# Nanobody substitutions against a bacterial YCII-related protein

## The target and its site

The target is a bacterial YCII-related domain-containing protein, and the sequence used here may be a single domain of it. The site spans a helical stretch and the strand that follows.

Target sequence: MQYVYVLKPARAEIALHRPTPAEEAVIEEHFRYQEELNRRGIVLLAGHTTLEDERAFALCVIEAPSEPVARDIMNKDPAVWQGIMTGELFPFRVTMMAEHALQS

Starting nanobody: EVQLVESGGGLVQPGGSLRLSCTASGMDGSLDLMGWYRQAPGNQRELAATIFNDGETKYADSVKGRFTISRDKNTVYLQMNSLKPEDTAVYYCHLIYSGGTNPQKPYWGQGTQVTVSS

Predicted structure:
Amino acid sequence: MQYVYVLKPARAEIALHRPTPAEEAVIEEHFRYQEELNRRGIVLLAGHTTLEDERAFALCVIEAPSEPVARDIMNKDPAVWQGIMTGELFPFRVTMMAEHALQS
Amino acid sequence: EVQLVESGGGLVQPGGSLRLSCTASGMDGSLDLMGWYRQAPGNQRELAATIFNDGETKYADSVKGRFTISRDKNTVYLQMNSLKPEDTAVYYCHLIYSGGTNPQKPYWGQGTQVTVSS
Repeated sequence: MQYVYVLKPARAEIALHRPTPAEEAVIEEHFRYQEELNRRGIVLLAGHTTLEDERAFALCVIEAPSEPVARDIMNKDPAVWQGIMTGELFPFRVTMMAEHALQS
Repeated sequence: EVQLVESGGGLVQPGGSLRLSCTASGMDGSLDLMGWYRQAPGNQRELAATIFNDGETKYADSVKGRFTISRDKNTVYLQMNSLKPEDTAVYYCHLIYSGGTNPQKPYWGQGTQVTVSS
């Protein structure tokens, strides 16, 4: 089953691309978390807006057997449990994906 | 309405122990995660420990082996052993709760002072 989790910055400075060094380290850890899950086929797609204002968000489309498992995946994202972003989880369905999008 | 009740802070000598507790109430379901942050004077708030619903724990390197986080339903504990002067800080209970259909919301306690000095 598929889900999407949407992350928003918990602090405006992160949305303005002014994270502290500690926040930058968490953001890097967050990317590594999603990369590892992508290698395992759990993360199907991840991305974020390039906006520099409060509308900024990231999303991660995942494959999980149930909502509780999907929620655990979201909660164990370093950005979430280290408090730099807050998440919202939705049931989701990938209806199409262009093969070349993965090579950009 | 989500409410957090913290206790257990105080003054202790180096090498001593304290146990912090925080009880969350006012939720219609389970918490997503609970944890403790701390803020020393002149520093930014930093993670000390987190516990997930499956019982997995994460610790800051500075407290590993000395602090133990545990959870009983909606109450989280931080057992702090072998305390050092550098552990002096305000400790904040932290939880994340989704409230069913709502997005995640972080909640913070008011903070409890821990002072380690001779």

Residues are numbered sequentially along each chain, not by an antibody scheme. All structures and effects on binding are a prediction model's plausible estimates, and none was measured.

In the starting model, the nanobody's CDR1 and CDR2 loops and nearby framework faced the target's helical residues, chiefly Asn75, Lys76 and Trp81. CDR3 lay along the target's strand from Thr86 to Glu88. Each variant was made from, and compared with, the best design up to that point, called the working design.

## CDR1 and CDR3

L33F replaced the nanobody's Leu33, a CDR1 residue resting against the target's Trp81. The variant came out ahead in the prediction and became the working design. Phe33 kept that contact and also reached the target's Asn75 and Val80, although framework Tyr37 lost its hydrogen bonds to the target backbone. The broad ring probably covered this patch more fully than leucine could.

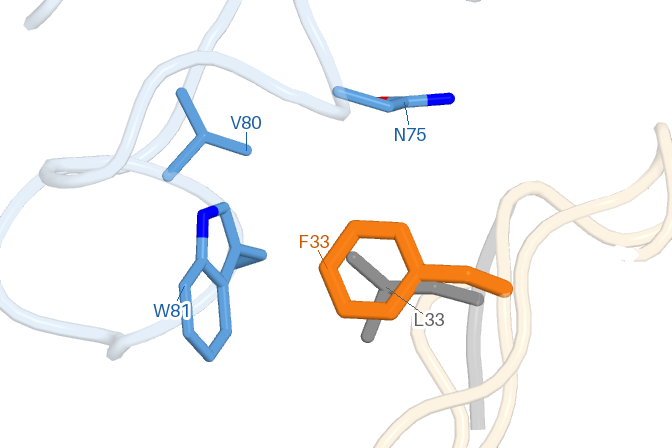
L33F beside the target's Asn75, Val80 and Trp81, with the old side chain gray, the new one orange and target residues blue. Each close-up shows one of several predicted models, with close polar atoms joined by dashes; the text follows the consensus of the predictions, so the two can differ.

S30I/I96R/P103R changed Ser30 in CDR1 and Ile96 in CDR3, neither in lasting contact with the target, and CDR3's Pro103, which touched the target's Glu88. Predicted binding improved, and all three substitutions were carried forward. Arg96 hydrogen-bonded to the backbone of the target's Met85. Arg103 formed a salt bridge with Glu88 and hydrogen bonds to Thr86, despite lying against the target's positively charged Lys8. Ile30 had no consistent contact in this model. The new polar contacts may have helped, but the variant could not separate the contributions.

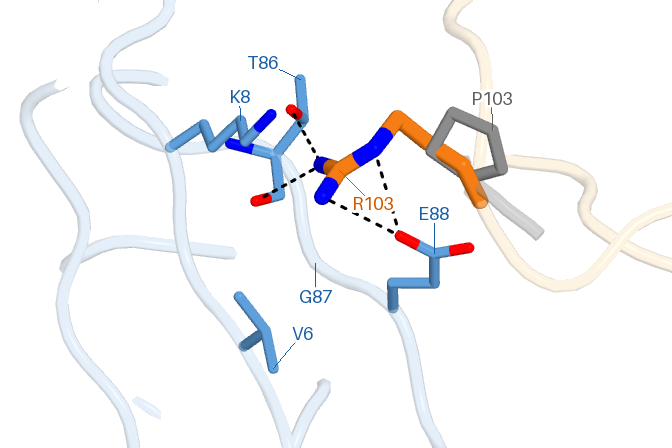
P103R with the target's Lys8, Thr86, Gly87 and Glu88.

## Around the target's Asn75

F52W enlarged Phe52, the CDR2 ring lying against the target's Asn75, Lys76 and Trp81. This variant was predicted to bind worse. Trp52 kept those partners and added a hydrogen bond to the Asn75 backbone, but the nanobody's Asp32 lost its own backbone hydrogen bond to Asn75. The larger ring may have shifted the neighboring loop.

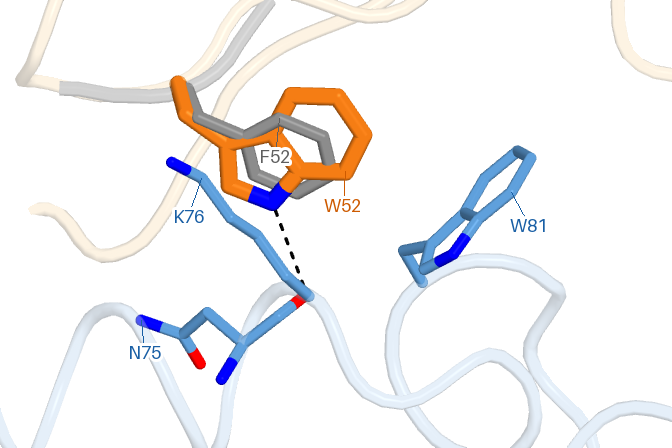
F52W with the target's Asn75, Lys76 and Trp81.

D32L/N53Y/Q104N altered all three loops. The nanobody's Asp32 had a salt bridge to the target's Arg71 and hydrogen bonds to Asn75, while Asn53 only grazed Asp72. Gln104 hydrogen-bonded to Asn75 and paired its backbone with the target's Gly87. The variant fell far behind in the prediction, and the model could not place it reliably on the target. Leucine cannot make aspartate's polar side-chain contacts, and asparagine has less reach than glutamine, so either could have mattered, as could the bulky tyrosine.

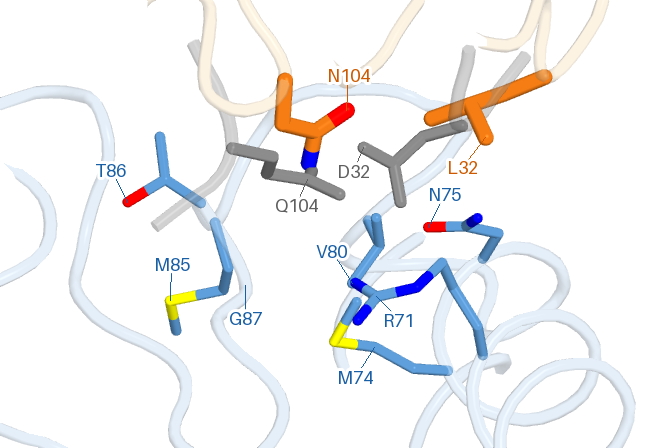
Q104N and D32L with target residues including Arg71, Asn75, Thr86 and Gly87.

F52Q put a flexible polar side chain where the nanobody's ring met the target's Asn75, Lys76 and Trp81. Predicted binding was much worse. Gln52 hydrogen-bonded to the Asn75 backbone but no longer reached Trp81, and Asp32 again lost its backbone bond to Asn75. A new hydrogen bond apparently could not make up for the ring's fit.

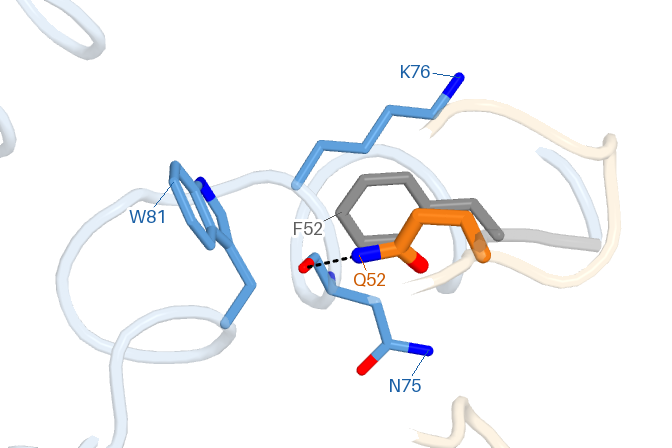
F52Q with the target's Asn75, Lys76 and Trp81.

## Near the target's Met85 and Asp72

R96K exchanged the CDR3 arginine, hydrogen-bonded to the backbone of the target's Met85, for another positive residue. It came out behind in the prediction. Lys96 bonded to the backbones of both Val80 and Met85, while the nanobody's Gln104 lost contact with Thr86. Keeping the charge and the hydrogen bond was not enough.

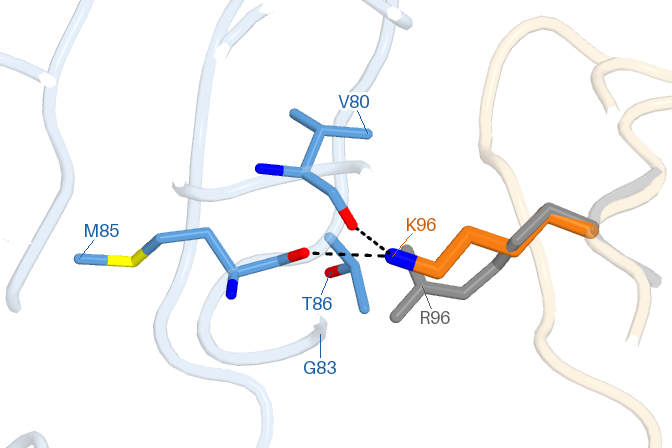
R96K with the target's Val80, Gly83, Met85 and Thr86.

R96H replaced the same Met85-bonded arginine with a shorter, mostly neutral ring. The prediction was about level, so Arg96 stayed. His96 only brushed the target's Val80, Met85 and Thr86. The hydrogen bond therefore seemed dispensable. Arginine and histidine both end in flat groups, which might suit this spot better than lysine's amine, though the contacts did not establish that.

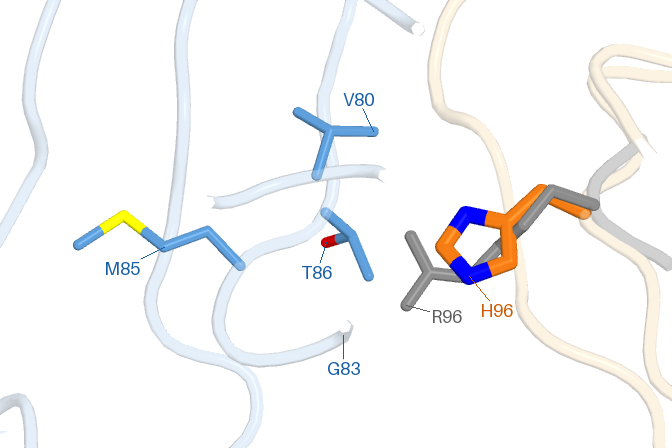
R96H with the target's Val80, Gly83, Met85 and Thr86.

D54Y removed a CDR2 aspartate that formed a salt bridge with the target's Lys76 but sat near its negatively charged Asp72. Predicted binding hardly changed, and Asp54 was retained. Tyr54 lay against Asp72 and gave up the salt bridge. An attraction and a repulsion disappeared together, and may have roughly cancelled.

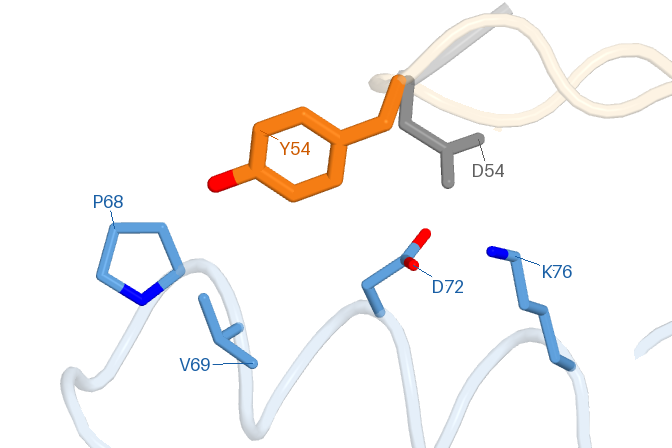
D54Y with the target's Pro68, Val69, Asp72 and Lys76.

## The Trp81 patch and the neighboring strand

F52Y added a hydroxyl to the CDR2 ring that touched the target's Asn75, Lys76 and Trp81. The variant came out far behind in the prediction. Tyr52 touched the same residues, so the contacts did not explain the drop. One possibility is that the hydroxyl was confined without a hydrogen-bond partner, a costly situation for a polar group.

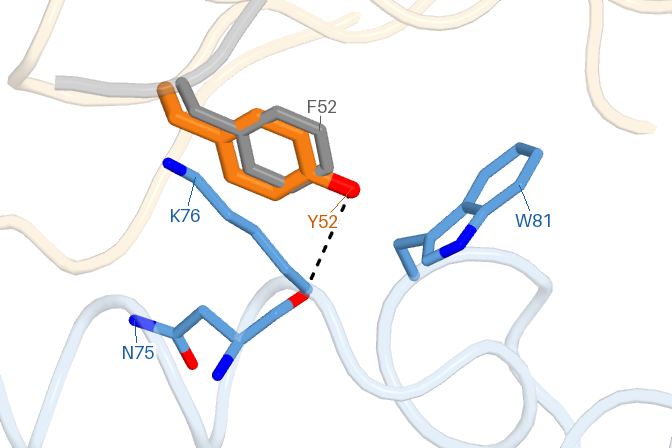
F52Y with the target's Asn75, Lys76 and Trp81.

F33L restored the starting leucine in CDR1, where phenylalanine spanned the target's Asn75, Val80 and Trp81. The reversion was predicted to bind worse. Leu33 reached only Trp81, supporting the idea that the ring's wider coverage mattered in this background too.

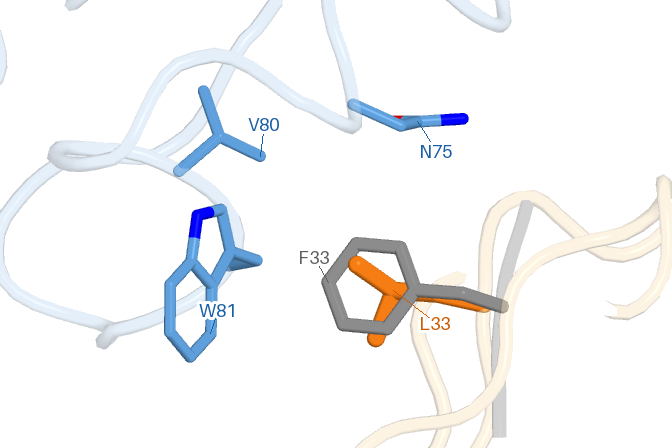
F33L with the target's Asn75, Val80 and Trp81.

R103Y replaced the CDR3 arginine that touched the target's Lys8, hydrogen-bonded to Thr86 and formed a salt bridge with Glu88. The predicted outcome was much worse. Tyr103 merely lay against Glu88, and neighboring Gln104 lost its contact with Thr86. The lost polar contacts may have mattered in this arrangement of the loop, or the rigid ring may have fitted poorly.

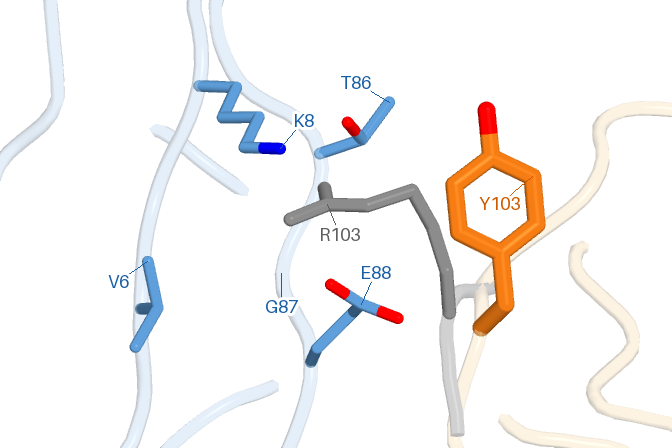
R103Y with the target's Lys8, Thr86, Gly87 and Glu88.

## The CDR3 tip and the edges of the site

T101D placed a negative charge at the nanobody's Thr101, which had no persistent contact with the target. The variant came out ahead in the prediction and became the working design. Asp101 itself scarcely touched the target's Glu88, but neighboring Asn102 gained a hydrogen bond to that residue. Arg103 let go of Lys8 and Thr86. The benefit was probably indirect, through a change in how the loop sat.

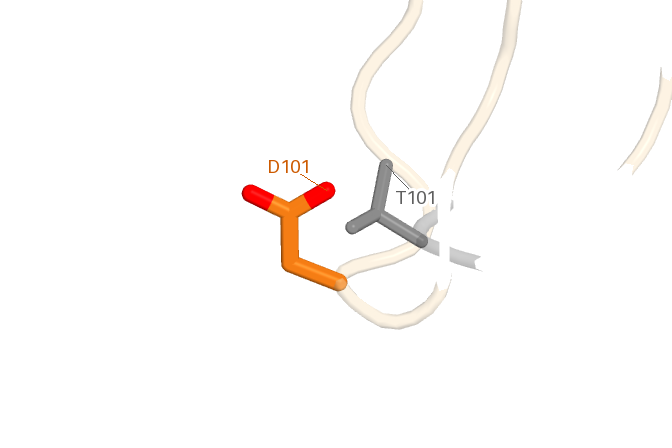
T101D, with no target residue near enough to be drawn.

E56D shortened the CDR2 glutamate that lay against the target's Lys76 and formed a salt bridge with it. The two designs were about even in the prediction, and Glu56 stayed. Asp56 preserved both interactions, suggesting that the flexible lysine could meet an acid of either length.

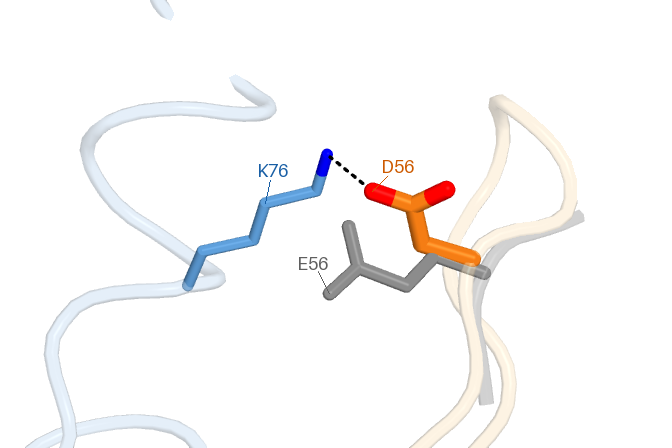
E56D with the target's Lys76.

N53T changed a CDR2 residue in only glancing contact with the target's Asp72. Predicted binding worsened. Thr53 gained a hydrogen bond to Asp72, but the nanobody lost the Asp32 backbone bond to Asn75 and the Asn102 bond to Glu88. A local gain seemed to come at the expense of the fit elsewhere.

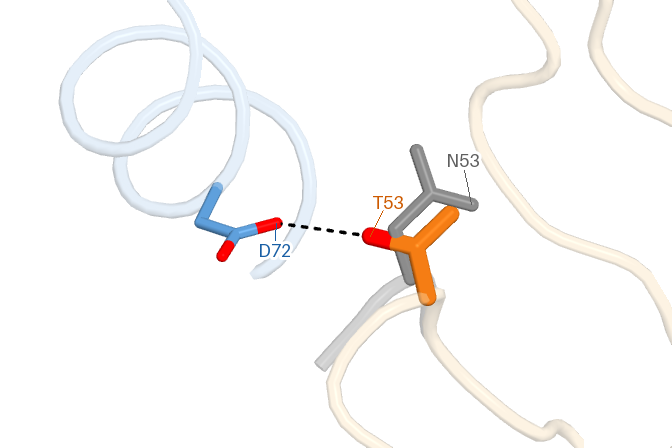
N53T with the target's Asp72.

I30T/S98T/N102D changed CDR1's Ile30, by now resting on the target's Arg71, and CDR3's Ser98, which skimmed that residue. It also changed Asn102, hydrogen-bonded to the target's Glu88 and the backbone of Leu89. The combination came out behind in the prediction. Both threonines only brushed Arg71, and Asp102 had little contact with Glu88. Repulsion between these acids was a plausible cause, as was the lost isoleucine contact, but neither was isolated here.

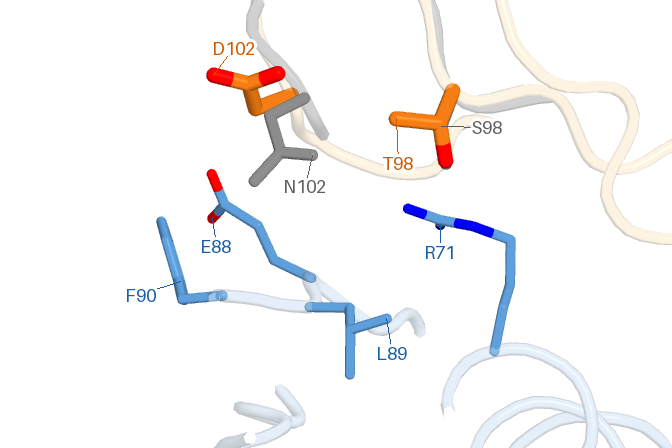
N102D and S98T with the target's Arg71, Glu88, Leu89 and Phe90.

## Along the helical face and beside Glu88

F52L kept the CDR2 position hydrophobic but removed the ring that met the target's Asn75, Lys76 and Trp81. It was predicted to bind far worse. Of those residues, Leu52 touched only Lys76, and the nanobody's Asn102 lost its bond to Glu88. Together with the other replacements here, this suggested a need for phenylalanine's particular size, flatness and nonpolar edge.

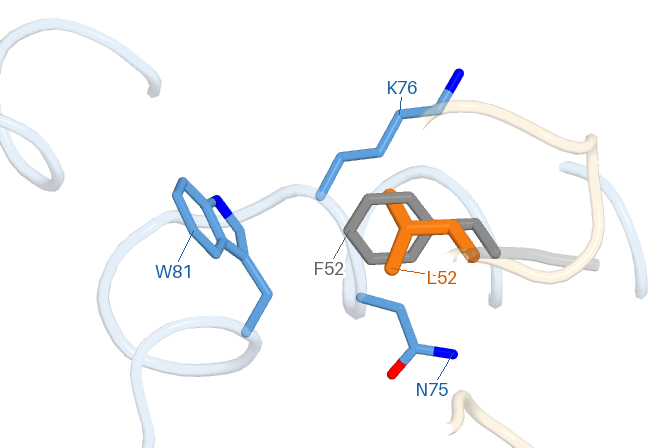
F52L with the target's Asn75, Lys76 and Trp81.

I30S returned CDR1's Ile30, which lay against the target's Arg71, to the starting serine. The prediction put it behind the working design. Ser30 made no lasting contact, and the nanobody's Asn102 traded its bond to Glu88 for other contacts along the strand. Isoleucine probably helped by covering the nonpolar stem of the arginine side chain.

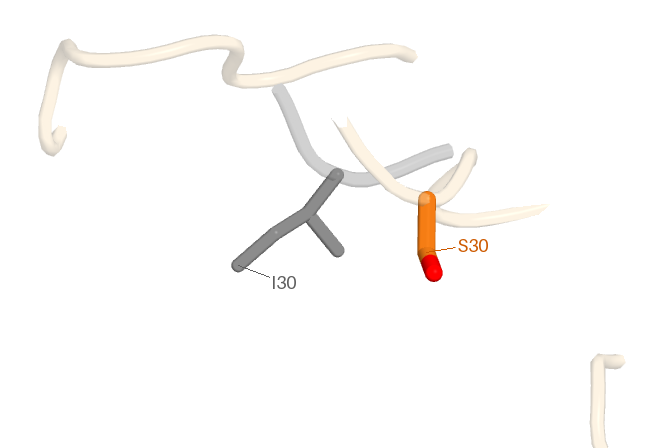
I30S, with the old binder laid onto the new pose and no target residue near enough to be drawn.

K58R swapped the CDR2 lysine lying against the target's Trp81 for arginine. Predicted binding was essentially unchanged, so Lys58 remained. Arg58 made the same contact, consistent with either long, positive side chain being able to rest on an aromatic ring.

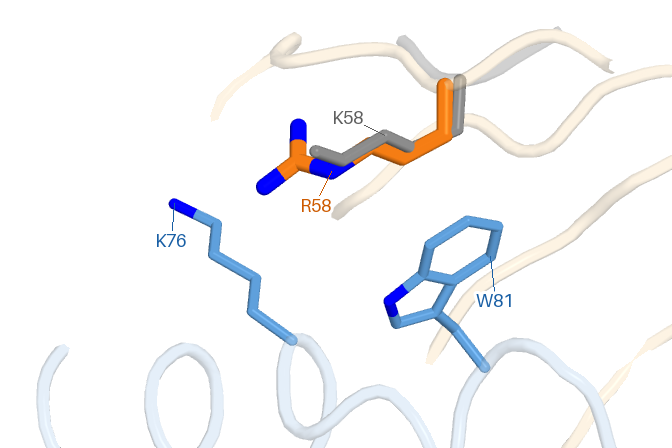
K58R with the target's Lys76 and Trp81.

R103I replaced the CDR3 arginine, which in this working design only skirted the target's Gly87 and Glu88. The variant finished about level in the prediction and was not adopted. Ile103 just grazed Glu88, and the nanobody's Gln104 lost a hydrogen bond to the Gly87 backbone. With Asp101 present, arginine apparently had little left to contribute. Tyrosine had been tried before that substitution, so the two results were not directly comparable.

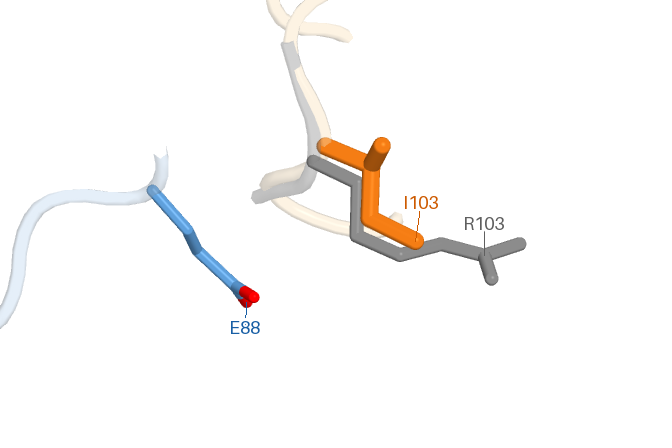
R103I with the target's Glu88.

## The resulting complex

The best design overall carried S30I/L33F/I96R/T101D/P103R. It came out far ahead of the starting nanobody in the prediction, with a confidently modelled interface.

Final nanobody: EVQLVESGGGLVQPGGSLRLSCTASGMDGILDFMGWYRQAPGNQRELAATIFNDGETKYADSVKGRFTISRDKNTVYLQMNSLKPEDTAVYYCHLRYSGGDNRQKPYWGQGTQVTVSS

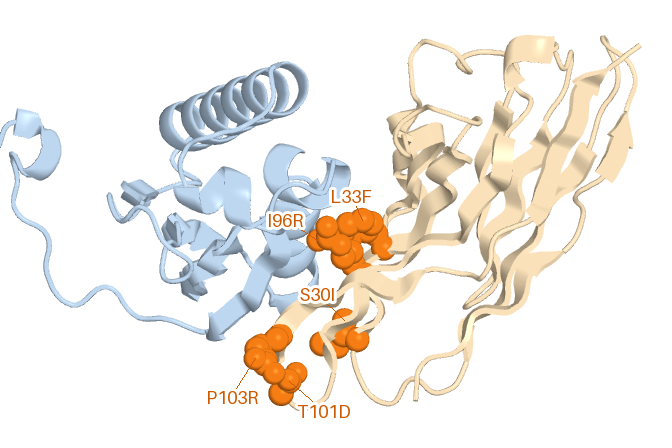
The final complex, with the target pale blue, the nanobody pale orange and side chains that differ from the start as orange spheres.

## What the target wants from a binder

The predictions favored phenylalanine at nanobody positions 33 and 52, covering the target's Asn75, Lys76, Val80 and Trp81 between them. Position 52 was especially strict, as every replacement tried fell behind. Beside this patch, they favored hydrophobic Ile30 against the target's Arg71.

Polar contacts surrounded that core. The nanobody's Asp32 engaged Arg71 and Asn75, and Gln104 linked Asn75 to the strand at Gly87. Both looked worth preserving, although they were only changed together with position 53. At the CDR3 tip, the predictions favored Asp101, with neutral Asn102 bonding to the target's Glu88.

Other nanobody positions allowed some choice: aspartate or tyrosine at 54, either acid at 56, lysine or arginine at 58, arginine or histidine at 96 and, with Asp101 present, arginine or isoleucine at 103. The predictions argued against leucine at 33, serine at 30, threonine at 53, lysine at 96 and, in the background tested, tyrosine at 103. They also cautioned against judging a substitution by a new hydrogen bond alone, since several variants gained one while losing contacts elsewhere and came out behind.